# Side-chain changes at an antibody interface with XisI

An aspartate in a loop of the Haliscomenobacter XisI protein placed a negative charge within the site covered by an antibody Fv. All structures and binding effects described here were computed, and none was measured.

Target sequence: MDKKIKKYQQVLEAFLQEEADSKTIPGIEFQVITDTRNNHFQLVETGWFEKQFIHSVIFHFQIKPDGKIWLLANNTDMLVAEELVKKGVPALDIVIGFHPESARQFTGFAVA

Starting Fv: VH: QITLKESGPTLVKPTQTLTLTCTFSGFVHLFSIPRISWIRQPPGKALEWLASINYKDKKTYNPSLKSRLTVTKDTSKNQVVLTMTNMDPVDTATYYCARYLRQSKHYWGQGTLVTVSS VL: DIQMTQSPSSLSTSVGDRVTITCRASQDIGYLIAWYQQKPGKAPKLLIYDVVTLASGVASRFSGSGSGTDFTFTISSLQPEDVATYFCQQYYKKLLTFGQGTKLEIK

This is the structural model for those sequences.
Amino acid sequence: MDKKIKKYQQVLEAFLQEEADSKTIPGIEFQVITDTRNNHFQLVETGWFEKQFIHSVIFHFQIKPDGKIWLLANNTDMLVAEELVKKGVPALDIVIGFHPESARQFTGFAVA
Amino acid sequence: QITLKESGPTLVKPTQTLTLTCTFSGFVHLFSIPRISWIRQPPGKALEWLASINYKDKKTYNPSLKSRLTVTKDTSKNQVVLTMTNMDPVDTATYYCARYLRQSKHYWGQGTLVTVSS
Amino acid sequence: DIQMTQSPSSLSTSVGDRVTITCRASQDIGYLIAWYQQKPGKAPKLLIYDVVTLASGVASRFSGSGSGTDFTFTISSLQPEDVATYFCQQYYKKLLTFGQGTKLEIK
Repeated sequence: MDKKIKKYQQVLEAFLQEEADSKTIPGIEFQVITDTRNNHFQLVETGWFEKQFIHSVIFHFQIKPDGKIWLLANNTDMLVAEELVKKGVPALDIVIGFHPESARQFTGFAVA
Repeated sequence: QITLKESGPTLVKPTQTLTLTCTFSGFVHLFSIPRISWIRQPPGKALEWLASINYKDKKTYNPSLKSRLTVTKDTSKNQVVLTMTNMDPVDTATYYCARYLRQSKHYWGQGTLVTVSS
Repeated sequence: DIQMTQSPSSLSTSVGDRVTITCRASQDIGYLIAWYQQKPGKAPKLLIYDVVTLASGVASRFSGSGSGTDFTFTISSLQPEDVATYFCQQYYKKLLTFGQGTKLEIK
């Protein structure tokens, strides 16, 4: 279990850093924020763009104690769960957490 | 509130190039600007997807129209621009921009009718 | 290209009736389908995405089901304000495709 959790931490951190590095917008920082104690992983955009302050979560993952990765936020058009499968995460270790539980049975990913 | 608005000419002549702009307002996520799609609907007919551009500037085109289409994004102006060359009367349609987010709603602009005639 | 075949093309029924509209995809699209309502002169409005998920503010009388290639959209009890054309859309592939639409009318 601990080896799987550490592997998934590395997969998620690498994914988020890759996304943070994929674009530069003047005045905007893309911050990878991790809490390995509670296994939360976020990509956040922050900064001033023209006269508007921007602060928003782009991605949010949580690895739960059972070793499953919960997708809690995806504010892009990316099929992130499918991308994690391409990176070696089994589909049944992924929960699309922003779906209601009743919808998760149709996704091919884990229900819980 | 996030809104999309299409702008550009409402009348073009055959063979001219159409340029349409989709402008966003109420943005919270500049980097995560969703996939923006251009879709048209001829009067009384089905919706036809034209082109899309995502937050990483990856562009996708309807294969039957690809040689006539260009989509670009200007993040500094919160705009996505569609260019369609060699317009013909059969291209008369309402043109929509729409956005897609994996977690959120699909939003559509109000659309703009483009008439192609002499 | 993934073709979306929608049925029926038109439907006339009474207030309070159950309405069923189907879409068949030419290949497996998993769960990546949306349903839209479009009223004359208006842009399409999203009702359902990911097969079953109601968009925010959408009435509970609307529902979806299915998986793979066969999908169903249901209005449990038709209301007068539901007169519209309804479309399915796949977003499994980057080449987006739409059903041809179902025009819904009240007798």

Antibody residues are marked HC (heavy chain) or LC (light chain) and numbered sequentially along each chain. Unmarked residues, such as that aspartate, Asp77, belong to XisI. Each design was compared with its parent, the best design up to that point.

## The heavy-chain loops and their surroundings

The first design combined HC His29→Gly, HC Leu30→Arg and HC Tyr55→Asn. The histidine had hydrogen-bonded to Ser56, the leucine had rested against Ile28, Phe49 and Ile54, and the tyrosine had bonded to Glu19. The combination was predicted to weaken binding. The replacements made at most glancing contact, and neighbouring backbone bonds disappeared, suggesting a loosened CDR-H1.

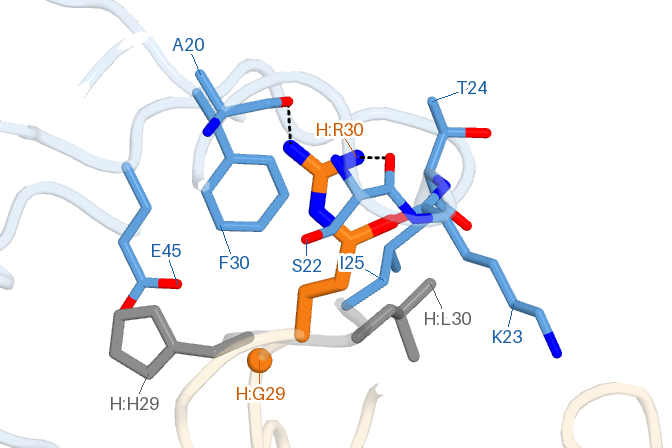
HC Leu30→Arg and HC His29→Gly near Ile25 and Glu45, with old side chains gray, new ones orange and target residues blue. Only one of the repeated predictions is pictured each time, with dashes for its possible hydrogen bonds; the text counts only contacts that most of the models share.

HC Arg102→Gln changed a CDR-H3 residue that lay against Asn74 and shared a backbone hydrogen bond with Thr76. This was expected to help and was carried forward. Glutamine kept the backbone bond, hydrogen-bonded to Asn74 and touched Phe98, so a shorter, neutral amide apparently fitted better.

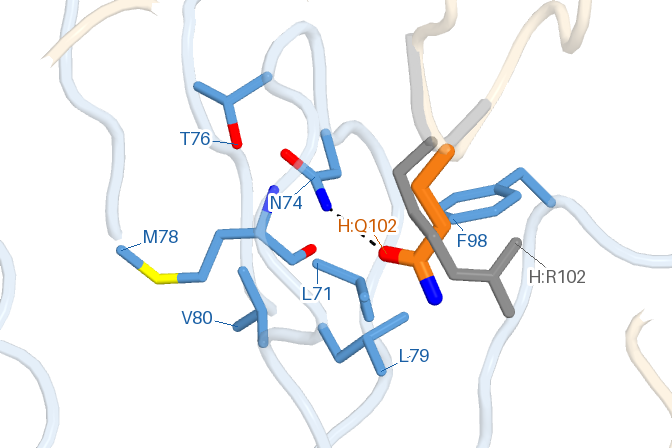
HC Arg102→Gln beside Asn74, Thr76 and Phe98.

HC Leu30→Val shortened the leucine facing Ile28, Phe49 and Ile54. With it came LC Val52→Pro, against Ala103 and Phe106, and LC Lys94→Glu, which lacked a stable partner. Predicted to bind better, this design became the parent. The new valine only grazed the target, proline kept both contacts, and glutamate sat near the like-charged Asp77. These contacts did not explain the gain, although new packing elsewhere, including HC Gln103 against Ala73, may have contributed.

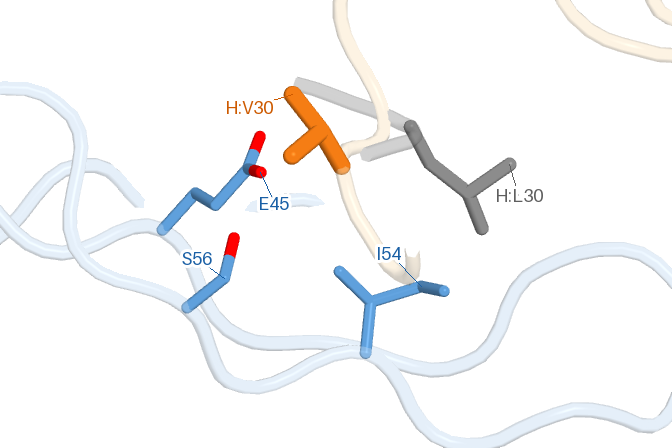
HC Leu30→Val near Glu45, Ile54 and Ser56.

HC His29→Gln, HC Asn54→Asp and HC Leu101→Tyr came next. The histidine had brushed Glu45 and Ser56, the asparagine had skimmed Asp77, and the leucine had covered Asn75 and Thr76. Together they were expected to reduce affinity sharply. Glutamine bonded to the Asn75 backbone and tyrosine reached Asp77, but aspartate found no partner and HC Gln102 lost Phe98. Crowding or charge repulsion near Asp77 was plausible.

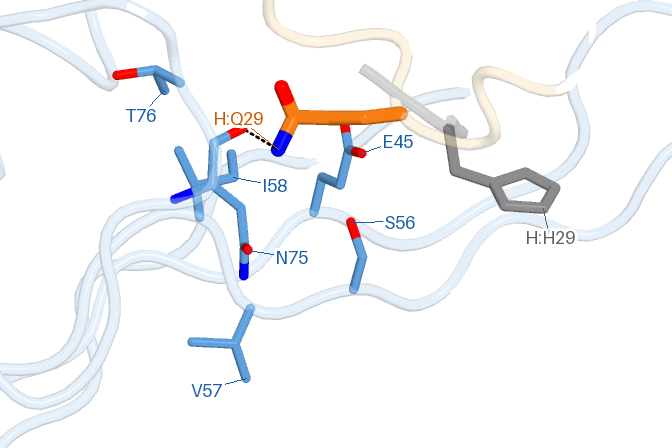
HC His29→Gln near Ser56 and Asn75.

HC Lys105→Gln removed a CDR-H3 charge that had no lasting contact with XisI. The change was predicted to strengthen binding and was retained. Glutamine made no steady contact either, leaving the benefit unexplained.

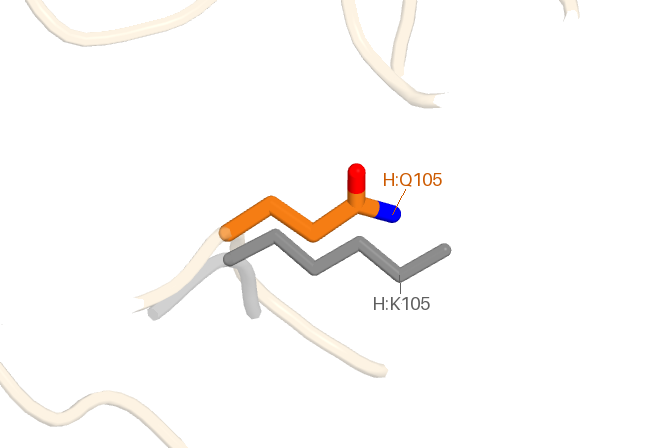
HC Lys105→Gln, with no target residue close enough to draw.

HC Arg35→Lys and HC Lys56→Ala altered the salt-bridge partners of Asp77 and Glu19, respectively, while HC Gln102→Tyr replaced the amide bonded to Asn74. This design was predicted to bind far worse. Lysine still touched Asp77 and tyrosine spread over Asn74, Leu79 and Phe98, but both bridges and the Asn74 bond were gone. Added packing probably could not repay the polar losses.

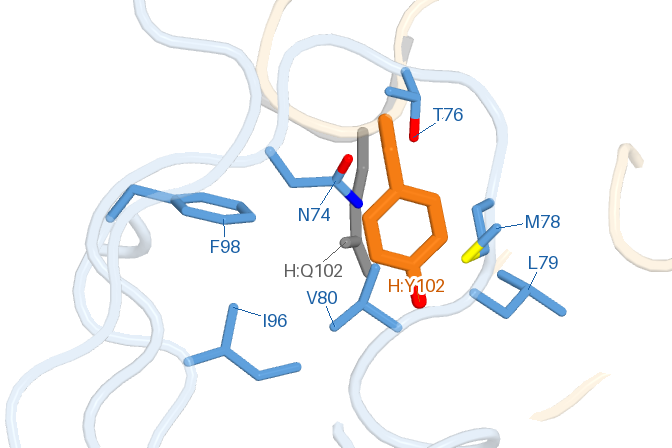
HC Gln102→Tyr among Asn74, Leu79 and Phe98.

## The Asp77 loop and the hydrophobic patches

HC Leu101→Ala trimmed the side chain lying on Asn75 and Thr76. It was expected to enhance affinity and joined the parent. Alanine kept both contacts, and HC Arg35 gained a backbone hydrogen bond with Asp77. Less bulk may have let the target loop settle against the antibody.

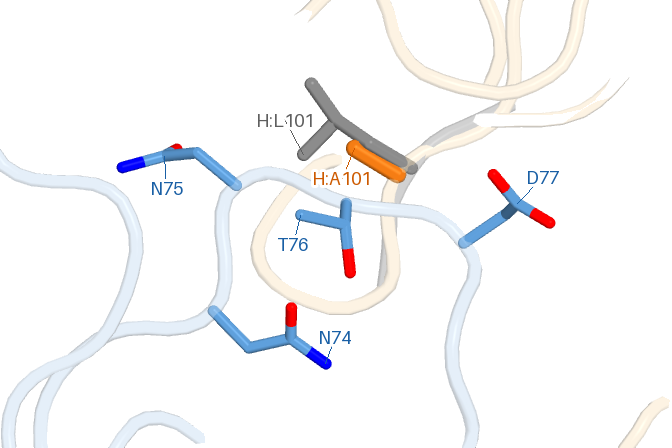
HC Leu101→Ala beside Asn75, Thr76 and Asp77.

HC Phe31→Met replaced a ring nestled among Ile25, Ile28, Phe30 and Phe49. Predicted binding was essentially unchanged, and the parent stood. Methionine covered much of the same patch and reached Ile54, suggesting that a flexible hydrophobic chain could serve.

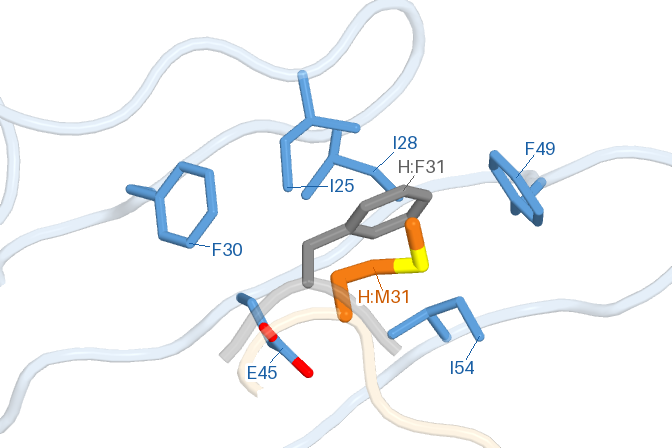
HC Phe31→Met among Ile25, Ile28, Phe30 and Phe49.

HC Tyr100→Lys, HC Gln103→Trp and LC Val51→Tyr were made together. The old tyrosine had touched Asp77, the glutamine had bonded to the Asn74 backbone, and the valine had met Phe106. The set was expected to hurt considerably. The antibody shifted, with tryptophan against Ile96, Phe98 and His99, lysine disengaged and the new tyrosine scarcely in contact. Losing the backbone pairing with Asn74 was one likely cost.

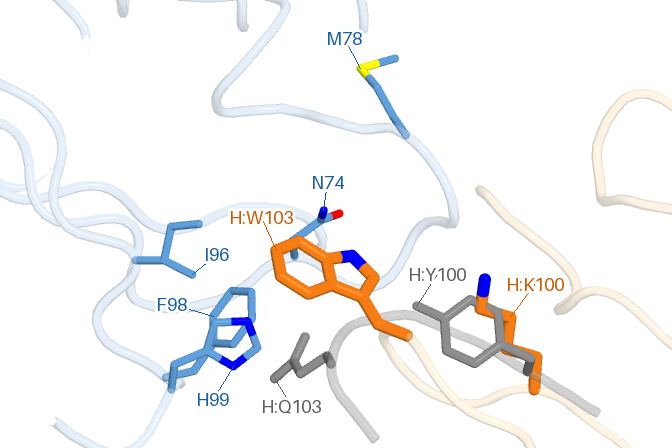
HC Gln103→Trp and HC Tyr100→Lys near Asn74, Ile96 and Phe98.

HC Ala101→Tyr put a ring where alanine met Asn75 and Thr76. Binding was predicted to weaken. Tyrosine reached the same partners, but the HC Arg35 backbone bond with Asp77 disappeared, consistent with bulk hindering a close approach.

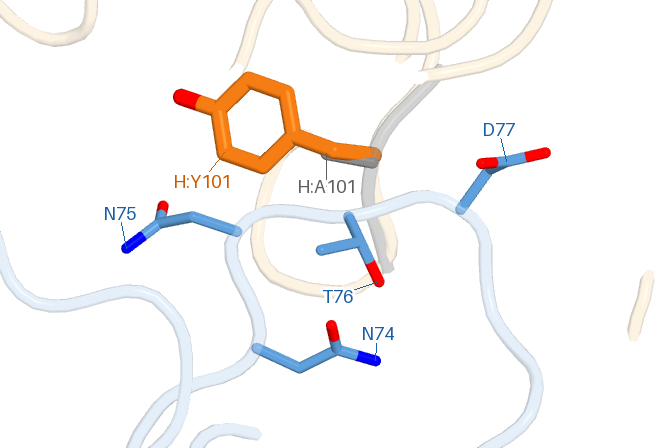
HC Ala101→Tyr beside Asn75 and Thr76.

Another design joined HC Phe31→His, in the patch around Ile28, with HC Tyr55→Asn and LC Asp50→Ser. The tyrosine had contacted Lys23 and Thr76 through Met78, whereas the aspartate had only brushed His99. A large reduction in affinity was expected. Histidine lacked the Ile28 and Phe49 contacts, asparagine retained only Thr76, and serine stayed peripheral. Exchanging large aromatic groups for smaller polar ones probably cost packing.

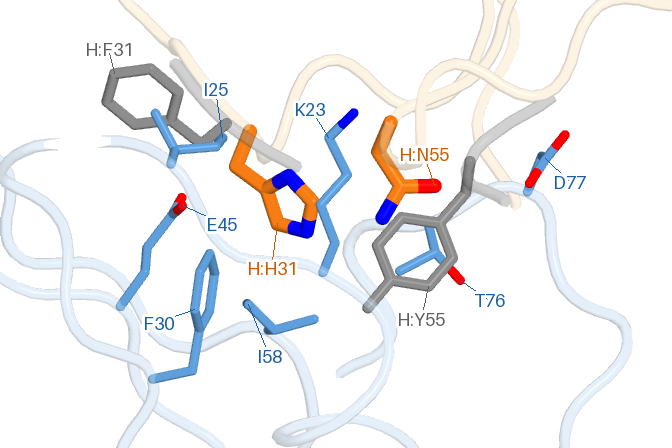
HC Phe31→His and HC Tyr55→Asn near Lys23, Phe30 and Thr76.

HC Pro34→Gln, HC Lys56→His and LC Tyr31→Asn changed residues that had, respectively, touched Thr76, paired with Glu19, and engaged His99, Phe106 and Thr107. The result was predicted to bind worse. Glutamine bonded to the Asn75 backbone, histidine held Glu19 by a hydrogen bond in place of the salt bridge, and asparagine lost His99. Those losses, or a loop made more flexible without proline, could have been responsible.

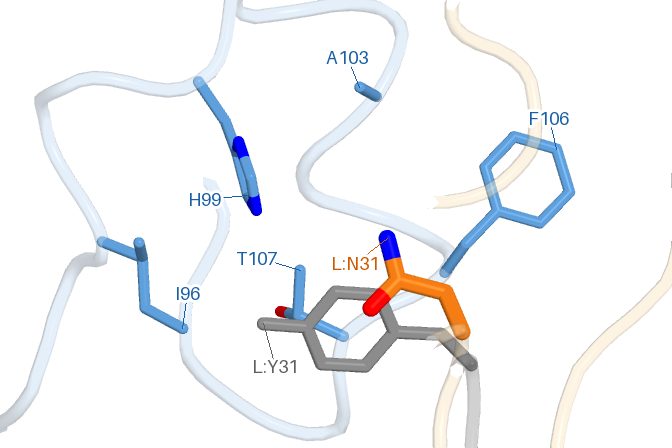
LC Tyr31→Asn near His99, Phe106 and Thr107.

## CDR-H1 and CDR-H3 contacts

HC Arg35→Lys was then made alone, where arginine rested against Asp77 and formed a backbone bond with it. The change was expected neither to help nor to hurt and was not adopted. Lysine preserved both interactions, so either long, basic side chain seemed adequate in this parent.

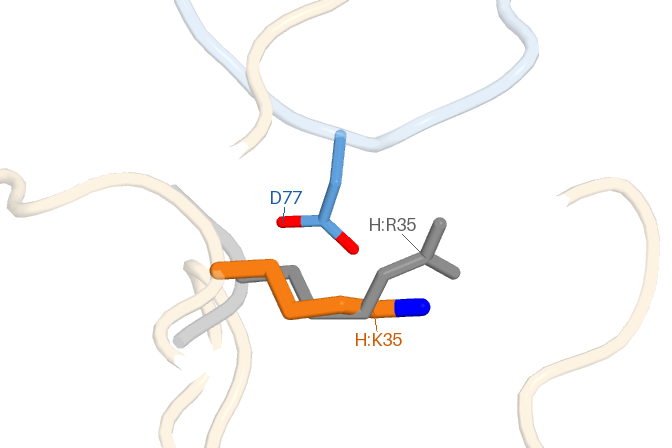
HC Arg35→Lys beside Asp77.

HC Phe31→Leu again replaced the ring contacting Ile25, Ile28, Phe30 and Phe49. The design was predicted to bind about as well, and phenylalanine stayed. Leucine traded Phe49 for Ile54, supporting the inference that hydrophobicity mattered more than aromaticity.

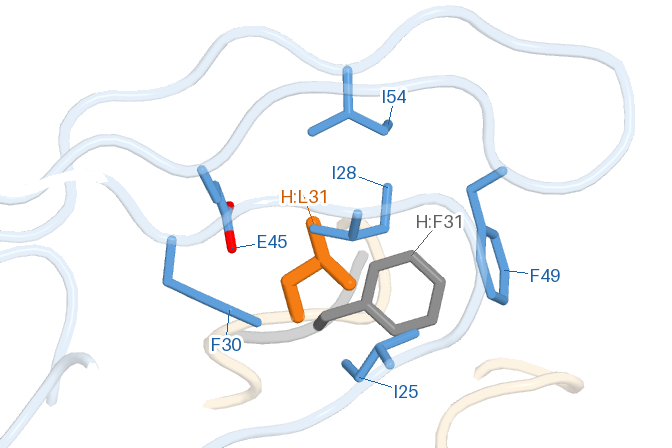
HC Phe31→Leu among Ile25, Ile28, Phe30 and Ile54.

HC His29→Tyr exchanged a residue that bonded to Ser56 and leaned on Asn75. Expected affinity hardly moved, so the parent was kept. Tyrosine lay against Gln52 instead, perhaps offsetting the contacts it gave up.

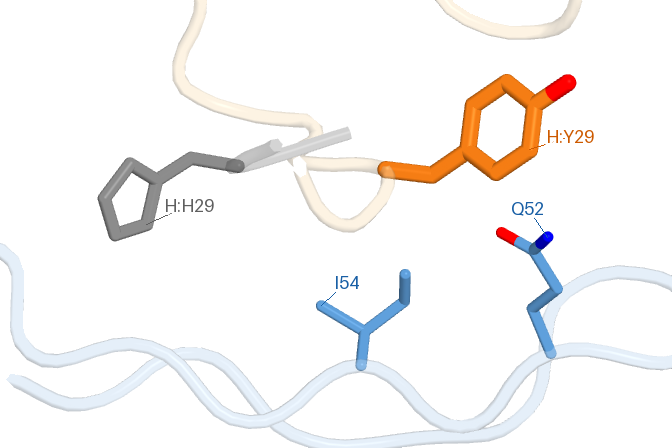
HC His29→Tyr near Gln52 and Ile54.

HC His29→Phe replaced the same partner of Ser56 and Asn75. This change was expected to hurt. Unlike tyrosine, phenylalanine found no stable alternative contact, and backbone bonds to Glu45 and Asp77 were lost elsewhere, which may account for the difference.

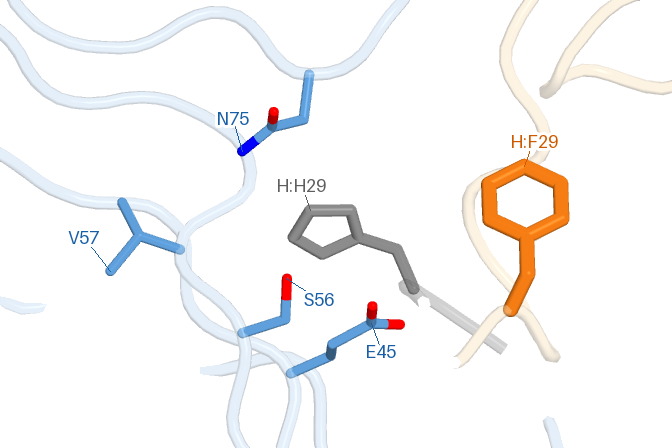
HC His29→Phe near Glu45, Ser56 and Asn75.

HC Phe27→Glu, at a position without steady contact, accompanied HC Arg35→Tyr at Asp77 and HC Gln102→Ser at Asn74 and Phe98. The changes were predicted to weaken binding greatly. Glutamate remained unengaged, tyrosine touched Asp77 without the backbone bond, and serine lost both the Asn74 hydrogen bond and Phe98. A looser hold on this stretch of XisI was the likely cause.

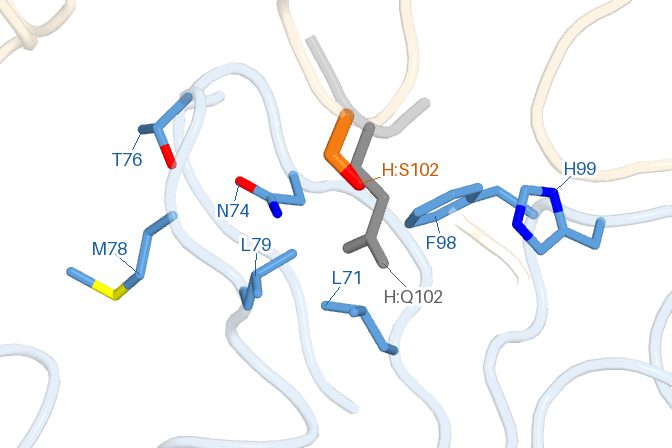
HC Gln102→Ser near Asn74, Thr76 and Phe98.

HC Gln102→Arg restored the starting residue where glutamine bonded to Asn74 and touched Phe98. The reversal was expected to reduce affinity. Arginine kept the Thr76 backbone bond and lay along Asn74 and Asp77, but lacked the Asn74 hydrogen bond and Phe98 contact. The amide's fit apparently outweighed having a positive charge near Asp77.

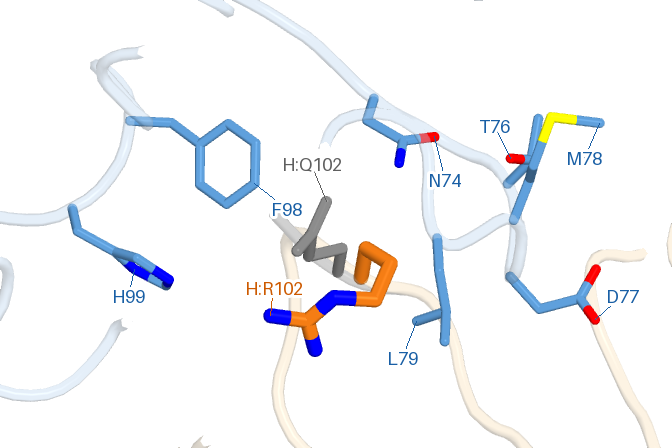
HC Gln102→Arg near Asn74, Asp77 and Phe98.

## The whole interface

The best design carried HC Leu30→Val, HC Leu101→Ala, HC Arg102→Gln, HC Lys105→Gln, LC Val52→Pro and LC Lys94→Glu. It was predicted to bind far better than the starting Fv, with a confidently modelled interface.

Final Fv: VH: QITLKESGPTLVKPTQTLTLTCTFSGFVHVFSIPRISWIRQPPGKALEWLASINYKDKKTYNPSLKSRLTVTKDTSKNQVVLTMTNMDPVDTATYYCARYAQQSQHYWGQGTLVTVSS VL: DIQMTQSPSSLSTSVGDRVTITCRASQDIGYLIAWYQQKPGKAPKLLIYDVPTLASGVASRFSGSGSGTDFTFTISSLQPEDVATYFCQQYYKELLTFGQGTKLEIK

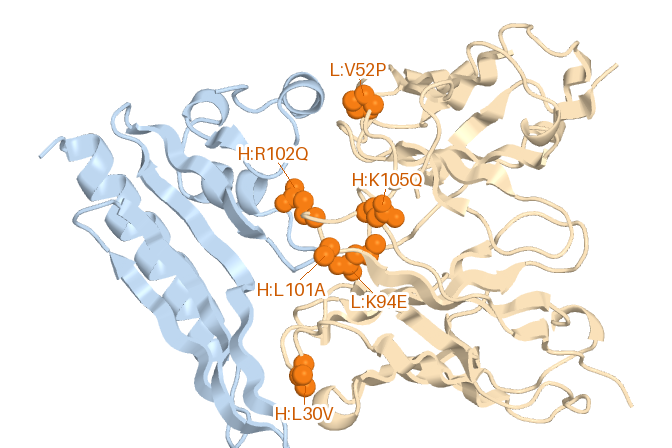
The final complex, with XisI pale blue, the antibody pale orange and side chains that differ from the start as orange spheres.

The predictions favored a close fit to XisI from Asn74 to Asp77. This meant a small side chain at HC 101, glutamine at HC 102 to engage Asn74 and Phe98, and backbone pairing through HC 102 and HC 103. Arginine or lysine at HC 35 suited Asp77. The patch around Ile25 and Ile28 accepted phenylalanine, methionine or leucine at HC 31, while HC 29 did best with a ring bearing a polar group, histidine or tyrosine.

The favored designs also retained HC Tyr55 and HC Tyr100 against the Asp77 loop, HC Lys56 opposite Glu19, HC Gln103 at Asn74 and LC Tyr31 at His99, although these were altered only in combinations. The predictions argued against bulk at HC 101, arginine at HC 102, phenylalanine at HC 29, and sets of changes that gave up hydrogen bonds or salt bridges for extra aromatic surface.